Q: What is the target, and where does the binder sit?

A: It is a DUF427 domain-containing protein from the leotiomyceta fungi, possibly just one domain of it. The site is mostly loops, with some strand residues, and mixes aromatic and charged side chains.

Q: Here is the target sequence: MLNPATFPRPPACEKTSRHLTVTLQNGTKVADTKEAYWVLETYHPPTYYLPASSLLVPKSKSSARSTYCEWKGFATYWDIEGVKGKAWSYEDPSERFKALKGYLSFYAEPWECQVDGEVVVAQPGDFYGGWMTSDIQRESVKGAPGTRHW

And here is the starting design, a 74-residue minibinder: MTPEEIVAELLRLARANDPADRGRVRELLVELQKLVPVSSYPHGPNANDPDEVIAYLEEVEARYPDQVGHFFQQ

Co-folded model of the target and the binder:
Amino acid sequence: MLNPATFPRPPACEKTSRHLTVTLQNGTKVADTKEAYWVLETYHPPTYYLPASSLLVPKSKSSARSTYCEWKGFATYWDIEGVKGKAWSYEDPSERFKALKGYLSFYAEPWECQVDGEVVVAQPGDFYGGWMTSDIQRESVKGAPGTRHW
Amino acid sequence: MTPEEIVAELLRLARANDPADRGRVRELLVELQKLVPVSSYPHGPNANDPDEVIAYLEEVEARYPDQVGHFFQQ
């Protein structure tokens, strides 16, 4: 059982051997890997960063989103198979997160994302991108009403 | 600028939602995030989406009420 309340700030970045897949709702496989990083940050479920080589379809730069992370830097967003701006990477990450350079991360929706065969549920809230799985203590994840100040 | 001044200006710009201001919104968001960090995963708000910016500012106020003022209080 993972407890996000114990995750660090600044976030940790670690390799994971979990099997990750990302699929379109029509069944087209977008990515498949057992060699990813995950980022662990207080009150968030893990965020997975998949190697660019695991992408099975083309991507193009998206203008839909422009964000800055105080830990990792500026995110680049990607359009994939008509889905606009629901995947991102750090193409020039900070030194602390240099291992993530060019790795891809995905919002849980509108994709069908899986961790070790379990379908991911989106983290509560409008703009959080963490992947919820049954091994996570849900009470320690921000995004539900009354948790925004965490 | 202080965190309170940055929040006030961001609210003004987001509510006006003028595309010419998007560069300034990005700059102010970067500055605010460095001064009063909030773990808004995967990062800060989408500078191109005023509703997302406003929601983020509400989160910042909830986390740092003494530094950023009371723009969302009832």

How do they meet?

A: Every structure and binding effect here is a computed prediction, not a measurement. The binder's second helix lies against target Y68 and F74, and its third reaches target R65, F127, K142 and R148. The loop between them runs past target R9, H44 and W88, then along the backbone from A64 to Y68.

Q: The first step mutates the binder with Y41->D + N48->Q. Does that damage predicted binding?

A: It doesn't; predicted binding improves, and both mutations are kept. In the binder's loop, Y41 rested against target H44 and T47, hydrogen bonding to the latter. D41 instead makes a salt bridge with target K72 and a backbone hydrogen bond with G129, though it lies near the like-charged target E41. Binder N48 only grazed the target, whereas the longer Q48 reaches the backbone of target S63. Either mutation could be responsible.

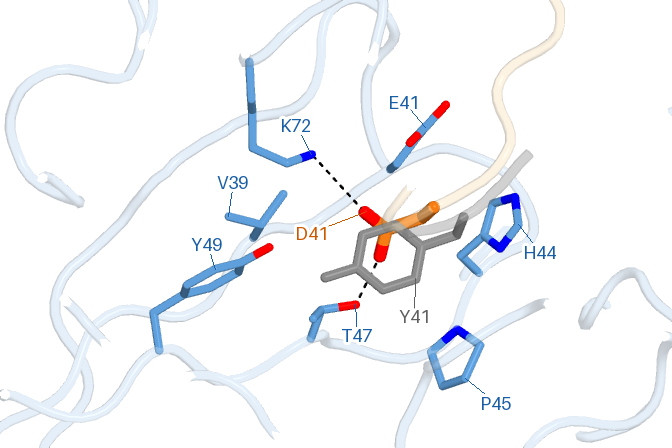
Y41->D near target E41, H44, T47 and K72, with the old side chain gray, the new one orange and target residues blue. Here and below, any dashes link polar atoms that lie close in one sampled model; the text goes by what most predictions agree on, which may be fewer bonds.

Q: If the best design so far acquires D41->S, which way does binding move?

A: Upward, by prediction, and S41 carries forward. Serine gives up the bridge to target K72 but keeps the backbone bond to G129 and settles against target E41 and H44. Binder S39 and P42 gain backbone bonds to target K142 and K72, respectively, while binder V38 loses one to E70. Removing an acid from beside target E41 plausibly outweighs the lost bridge.

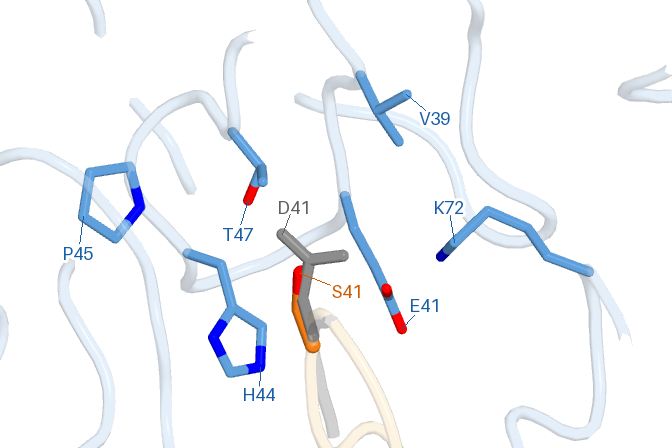
D41->S near target E41, H44 and K72.

Q: True or false: E52->Q boosts predicted affinity.

A: False; predicted affinity falls sharply. E52, in the binder's third helix, pairs with target R65 and leans on F127. Glutamine still touches F127 but loses the salt bridge, and binder R26, H43 and Y56 lose contacts too. The two side chains are so alike in shape that the charge probably matters.

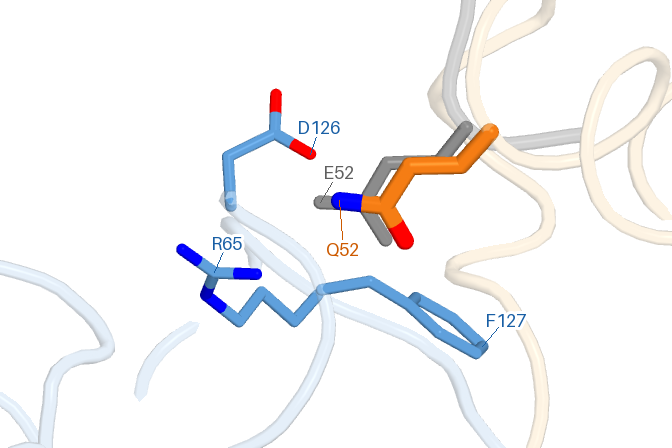
E52->Q beside target R65, D126 and F127.

Q: What is the consequence of E58->Y?

A: Essentially unaltered binding is predicted, and E58 stays. This third-helix glutamate forms a salt bridge with target R148, while tyrosine finds no lasting partner. That bridge appears dispensable.

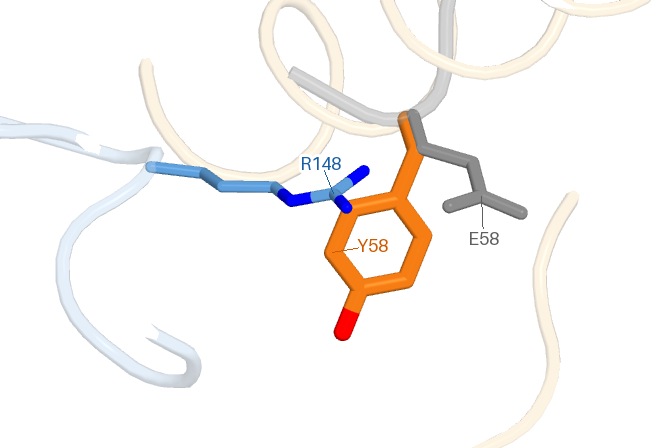
E58->Y beside target R148.

Q: Does N46->F damage binding?

A: It does; predicted binding suffers badly. N46, in the binder's loop, hydrogen bonds to the backbone of target A64 and S66 and lies against R65. With phenylalanine, the binder cannot be placed reliably. A bulky ring cannot make those bonds, which may explain it.

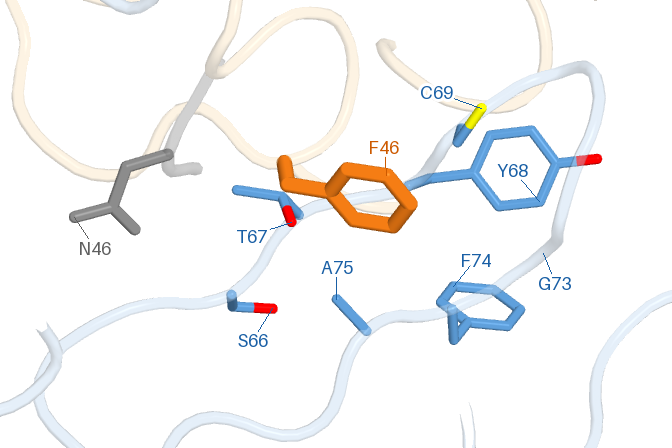
N46->F laid onto the earlier design's pose, with target S66, T67, Y68 and F74.

Q: Suppose the best design so far takes S39->D. Where does binding go?

A: Steeply downward, in the prediction. The binder's loop residue S39 hydrogen bonds to target R9 and E41, and through its backbone to H44 and K142. Aspartate bridges to target K142 and bonds to H44 and Y128, but loses R9 and puts a negative charge near target E41. That repulsion and the rearranged bonds likely cost more than the new bridge repays.

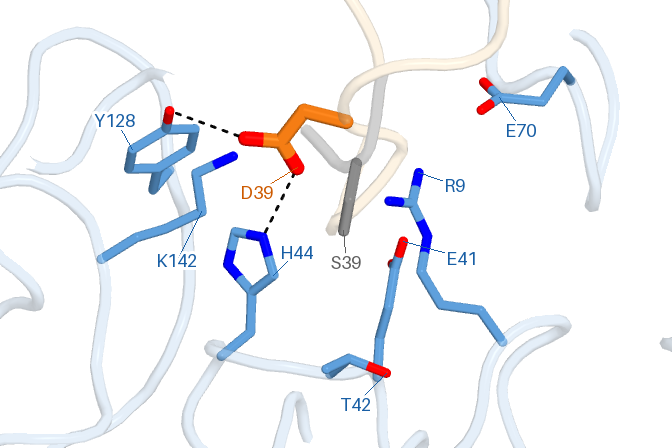
S39->D among target R9, E41, H44, Y128 and K142.

Q: True or false: N46->G raises affinity.

A: False; computed affinity drops heavily, and again no dependable binding position emerges. Glycine removes the amide that held the target backbone at A64 and S66, and makes the loop more flexible. Bulk alone therefore seems an incomplete explanation for the phenylalanine result.

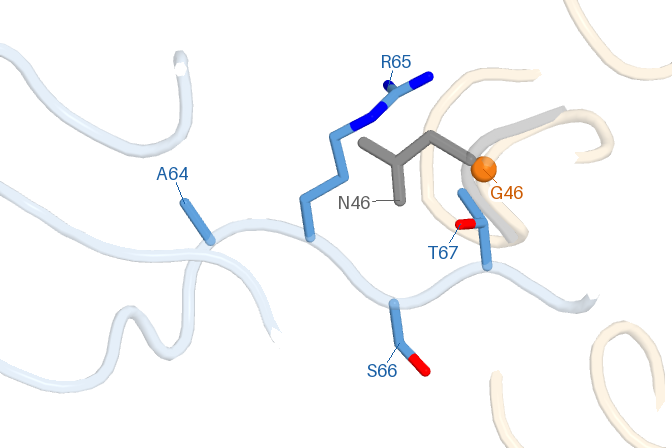
N46->G beside target A64, R65, S66 and T67.

Q: Sum up the effect of S39->T + A62->L.

A: Reduced binding is predicted. T39 keeps the hydrogen bond to target R9, but only touches target E41 and H44 and loses the backbone bond to K142. In the binder's third helix, L62 meets target H149 as alanine did. Threonine's branch may hinder the loop's fit, but the mutations' effects cannot be separated.

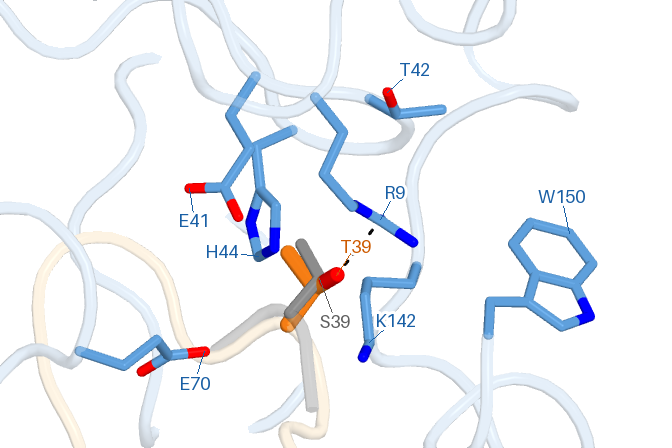
S39->T among target R9, E41, H44 and K142.

Q: Does S39->E + E58->Q harm binding?

A: It does; modelled binding suffers greatly. E39 gains a salt bridge to target R9, but lies against the acidic target E41 and loses the backbone bond to K142. Q58 trades the bridge to target R148 for a hydrogen bond. Since tyrosine was tolerated at 58 and aspartate was costly at 39, the acid at 39 is the likelier cause.

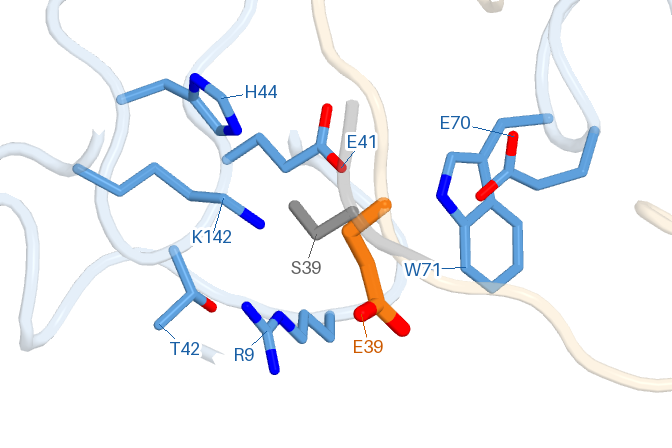
S39->E among target R9, E41, H44, E70 and K142.

Q: With V30->L + V38->H, which way does binding move?

A: Far downward, as predicted. In the second helix, L30 touches target Y68 and F74 just as valine did. In the loop, V38 only brushed target E70, while H38 bonds to E70 through its backbone and also to K142. However, binder P37 loses contact with E70, and binder S39 loses its packing against target R9 and its backbone bond to H44. The new bonds may come at the neighbours' expense, though neither mutation is isolated.

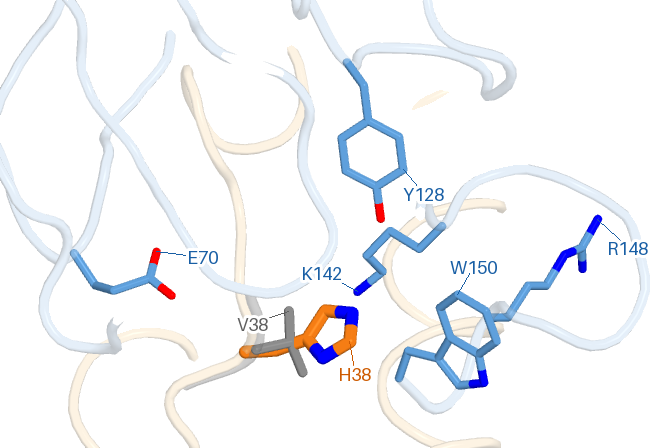
V38->H near target E70, Y128 and K142.

Q: True or false: G44->A + N46->F strengthens binding.

A: False; predicted binding is much weaker, and the binder's placement is uncertain. Binder G44 made a backbone hydrogen bond with target Y68, close to where N46 holds A64 and S66. N46->F does comparable harm alone, so this says little about alanine at 44.

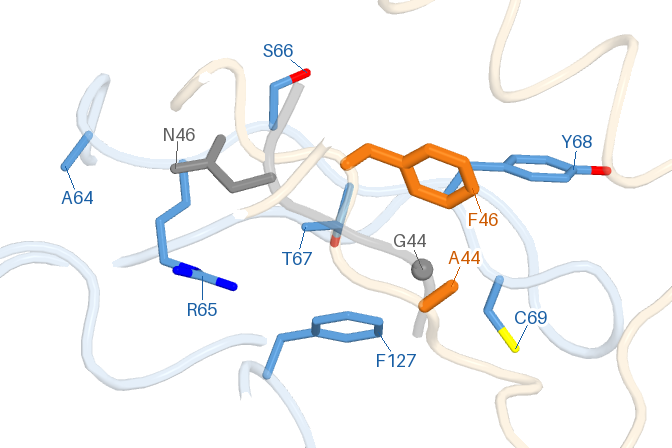
G44->A + N46->F laid onto the earlier design's pose, with target A64 through C69.

Q: What follows from S39->N?

A: Enhanced binding is predicted, and N39 joins the best design so far. It keeps serine's bond to target R9 and the backbone bonds to H44 and K142. It gives up the bond to target E41, but adds one to H44 and one to the backbone of T42. Binder S41, H43 and R63 shed some packing. A neutral amide both donates and accepts hydrogen bonds, which seems to suit this mixed-charge patch better than the similarly shaped aspartate.

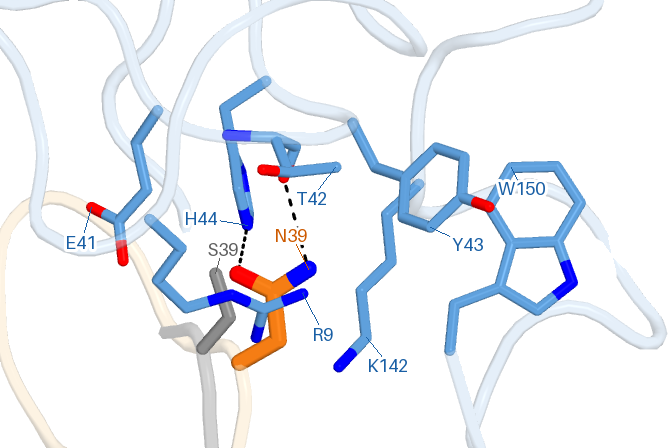
S39->N among target R9, E41, T42, H44 and K142.

Q: Is N46->D damaging?

A: It is; predicted binding suffers severely. Aspartate gains a salt bridge with target R65 and keeps the backbone bond at S66, but loses the one at A64. The binder's third helix also loses contacts with target D126, F127 and R148. Asparagine can donate a hydrogen bond to a backbone carbonyl, which charged aspartate cannot, and that may be the difference.

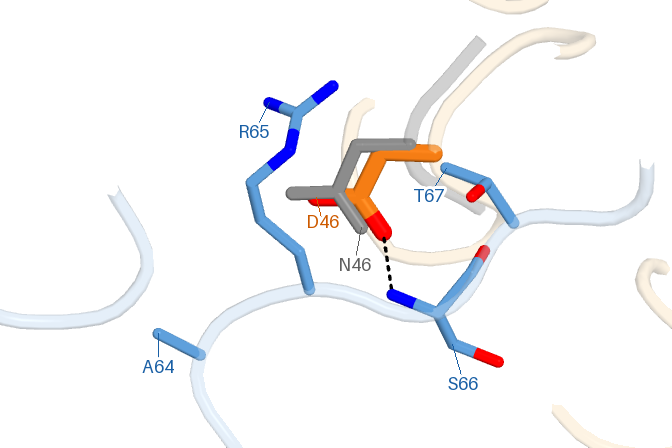
N46->D beside target A64, R65 and S66.

Q: And if the best design so far acquires N46->D + E58->Y?

A: Binding is expected to move far downward. D46 again gains the bridge to target R65 and loses the bond to A64. Y58 lies against target R148 without glutamate's salt bridge. N46->D alone is enough for a large loss, and tyrosine does not rescue it.

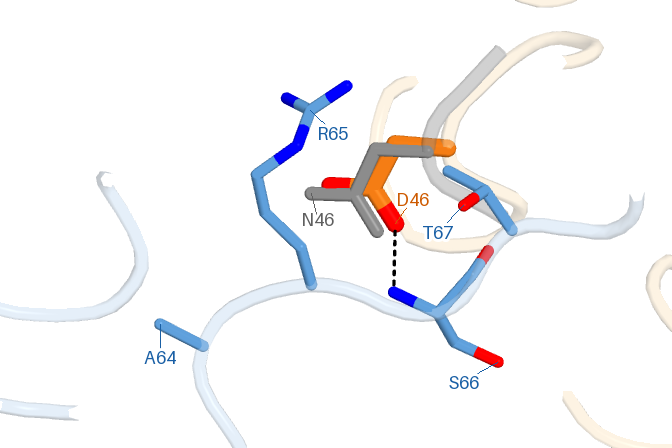
N46->D with target A64, R65, S66 and T67.

Q: True or false: E31->Q boosts affinity.

A: False; predicted affinity stays about level, and E31 remains. Neither side chain at this second-helix position keeps in touch with the target, so the charge probably matters little to the interface.

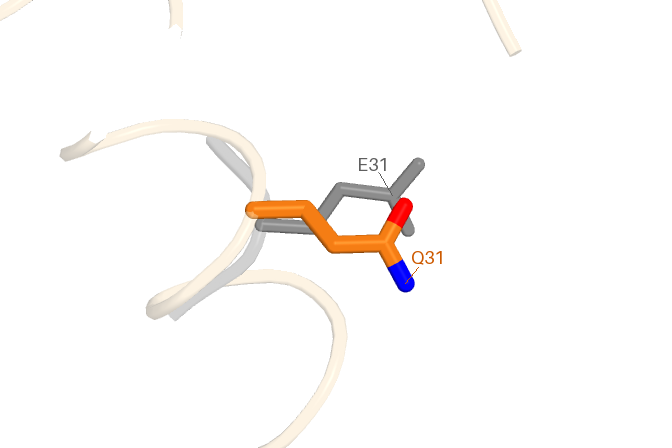
E31->Q, with no target residue close enough to draw.

Q: What does E52->L + A62->N do to binding?

A: Greatly reduced binding is predicted, with no trustworthy placement of the binder. Leucine cannot reproduce E52's salt bridge to target R65, and asparagine puts a polar group where A62 met target R148 and H149. The loss fits the earlier glutamine result at 52, but N62 may contribute.

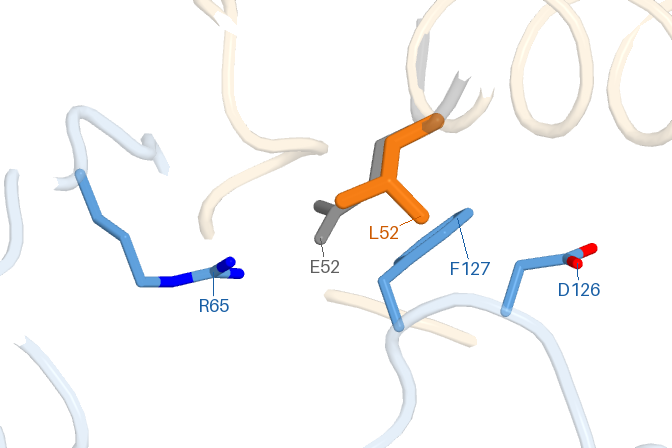
E52->L laid onto the earlier design's pose, with target R65, D126 and F127.

Q: Does K34->M + P42->F damage binding?

A: It does; computed binding falls a long way. In the second helix, M34 keeps lysine's contact with target Y68 and adds E70. In the loop, P42 rested against target W88 and G129, with backbone bonds to K72 and Y90. F42 loses W88 and those bonds, touching target H44, T47 and Y128 through G130 instead, and binder S41 loses its bond to G129. A reshaped loop is a plausible cause, though neither mutation is tested alone.

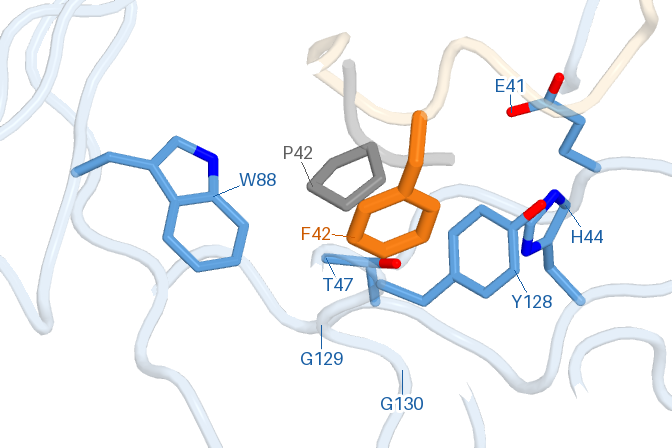
P42->F among target H44, T47, W88, Y128 and G129.

Q: Given E59->Y + A62->N, where does binding head?

A: Sharply downward, by prediction. In the third helix, E59 makes a salt bridge with target K142 and a hydrogen bond with Y128. Tyrosine offers K142 a neutral hydrogen bond and loses Y128. N62 retains alanine's contact with target R148 but not H149, and binder S41 and H43 lose bonds as well. The missing charge pair may matter, but the blame cannot be divided.

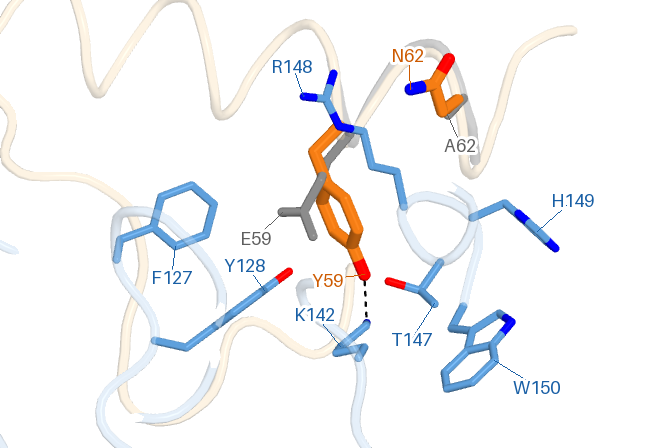
E59->Y + A62->N near target Y128, K142, R148 and H149.

Q: Which design is best overall?

A: The one carrying S39->N + Y41->S + N48->Q, all in the binder's loop. It is predicted to bind far better than the start, with a confidently modelled interface.

Its sequence is: MTPEEIVAELLRLARANDPADRGRVRELLVELQKLVPVNSSPHGPNAQDPDEVIAYLEEVEARYPDQVGHFFQQ

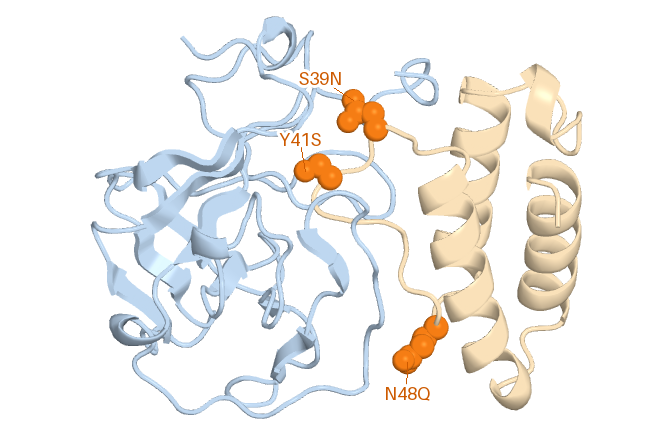
The final complex, with the target pale blue, the binder pale orange and side chains that differ from the start as orange spheres.

Q: What does this target want from a binder?

A: The predictions favor a loop of compact, neutral hydrogen-bonding residues: asparagine at 39 for target R9, T42 and H44, serine at 41 beside target E41, and asparagine at 46 for the target backbone at A64 and S66. On the third helix, they favor glutamate at 52, paired with target R65.

Other binder contacts look worth keeping, though none is tested alone: V30 and K34 against target Y68, P42 and H43 against W88, G44 and Q48 along the target backbone, E59 with target K142, and A62 against R148 and H149. Positions 31 and 58 tolerate the single mutations tried.

The predictions argue against acids at 39, against phenylalanine, glycine or aspartate at 46, and against removing the charge at 52. A new salt bridge is no assurance of better predicted binding here, especially when it disrupts the loop's hydrogen bonds or places an acid beside target E41.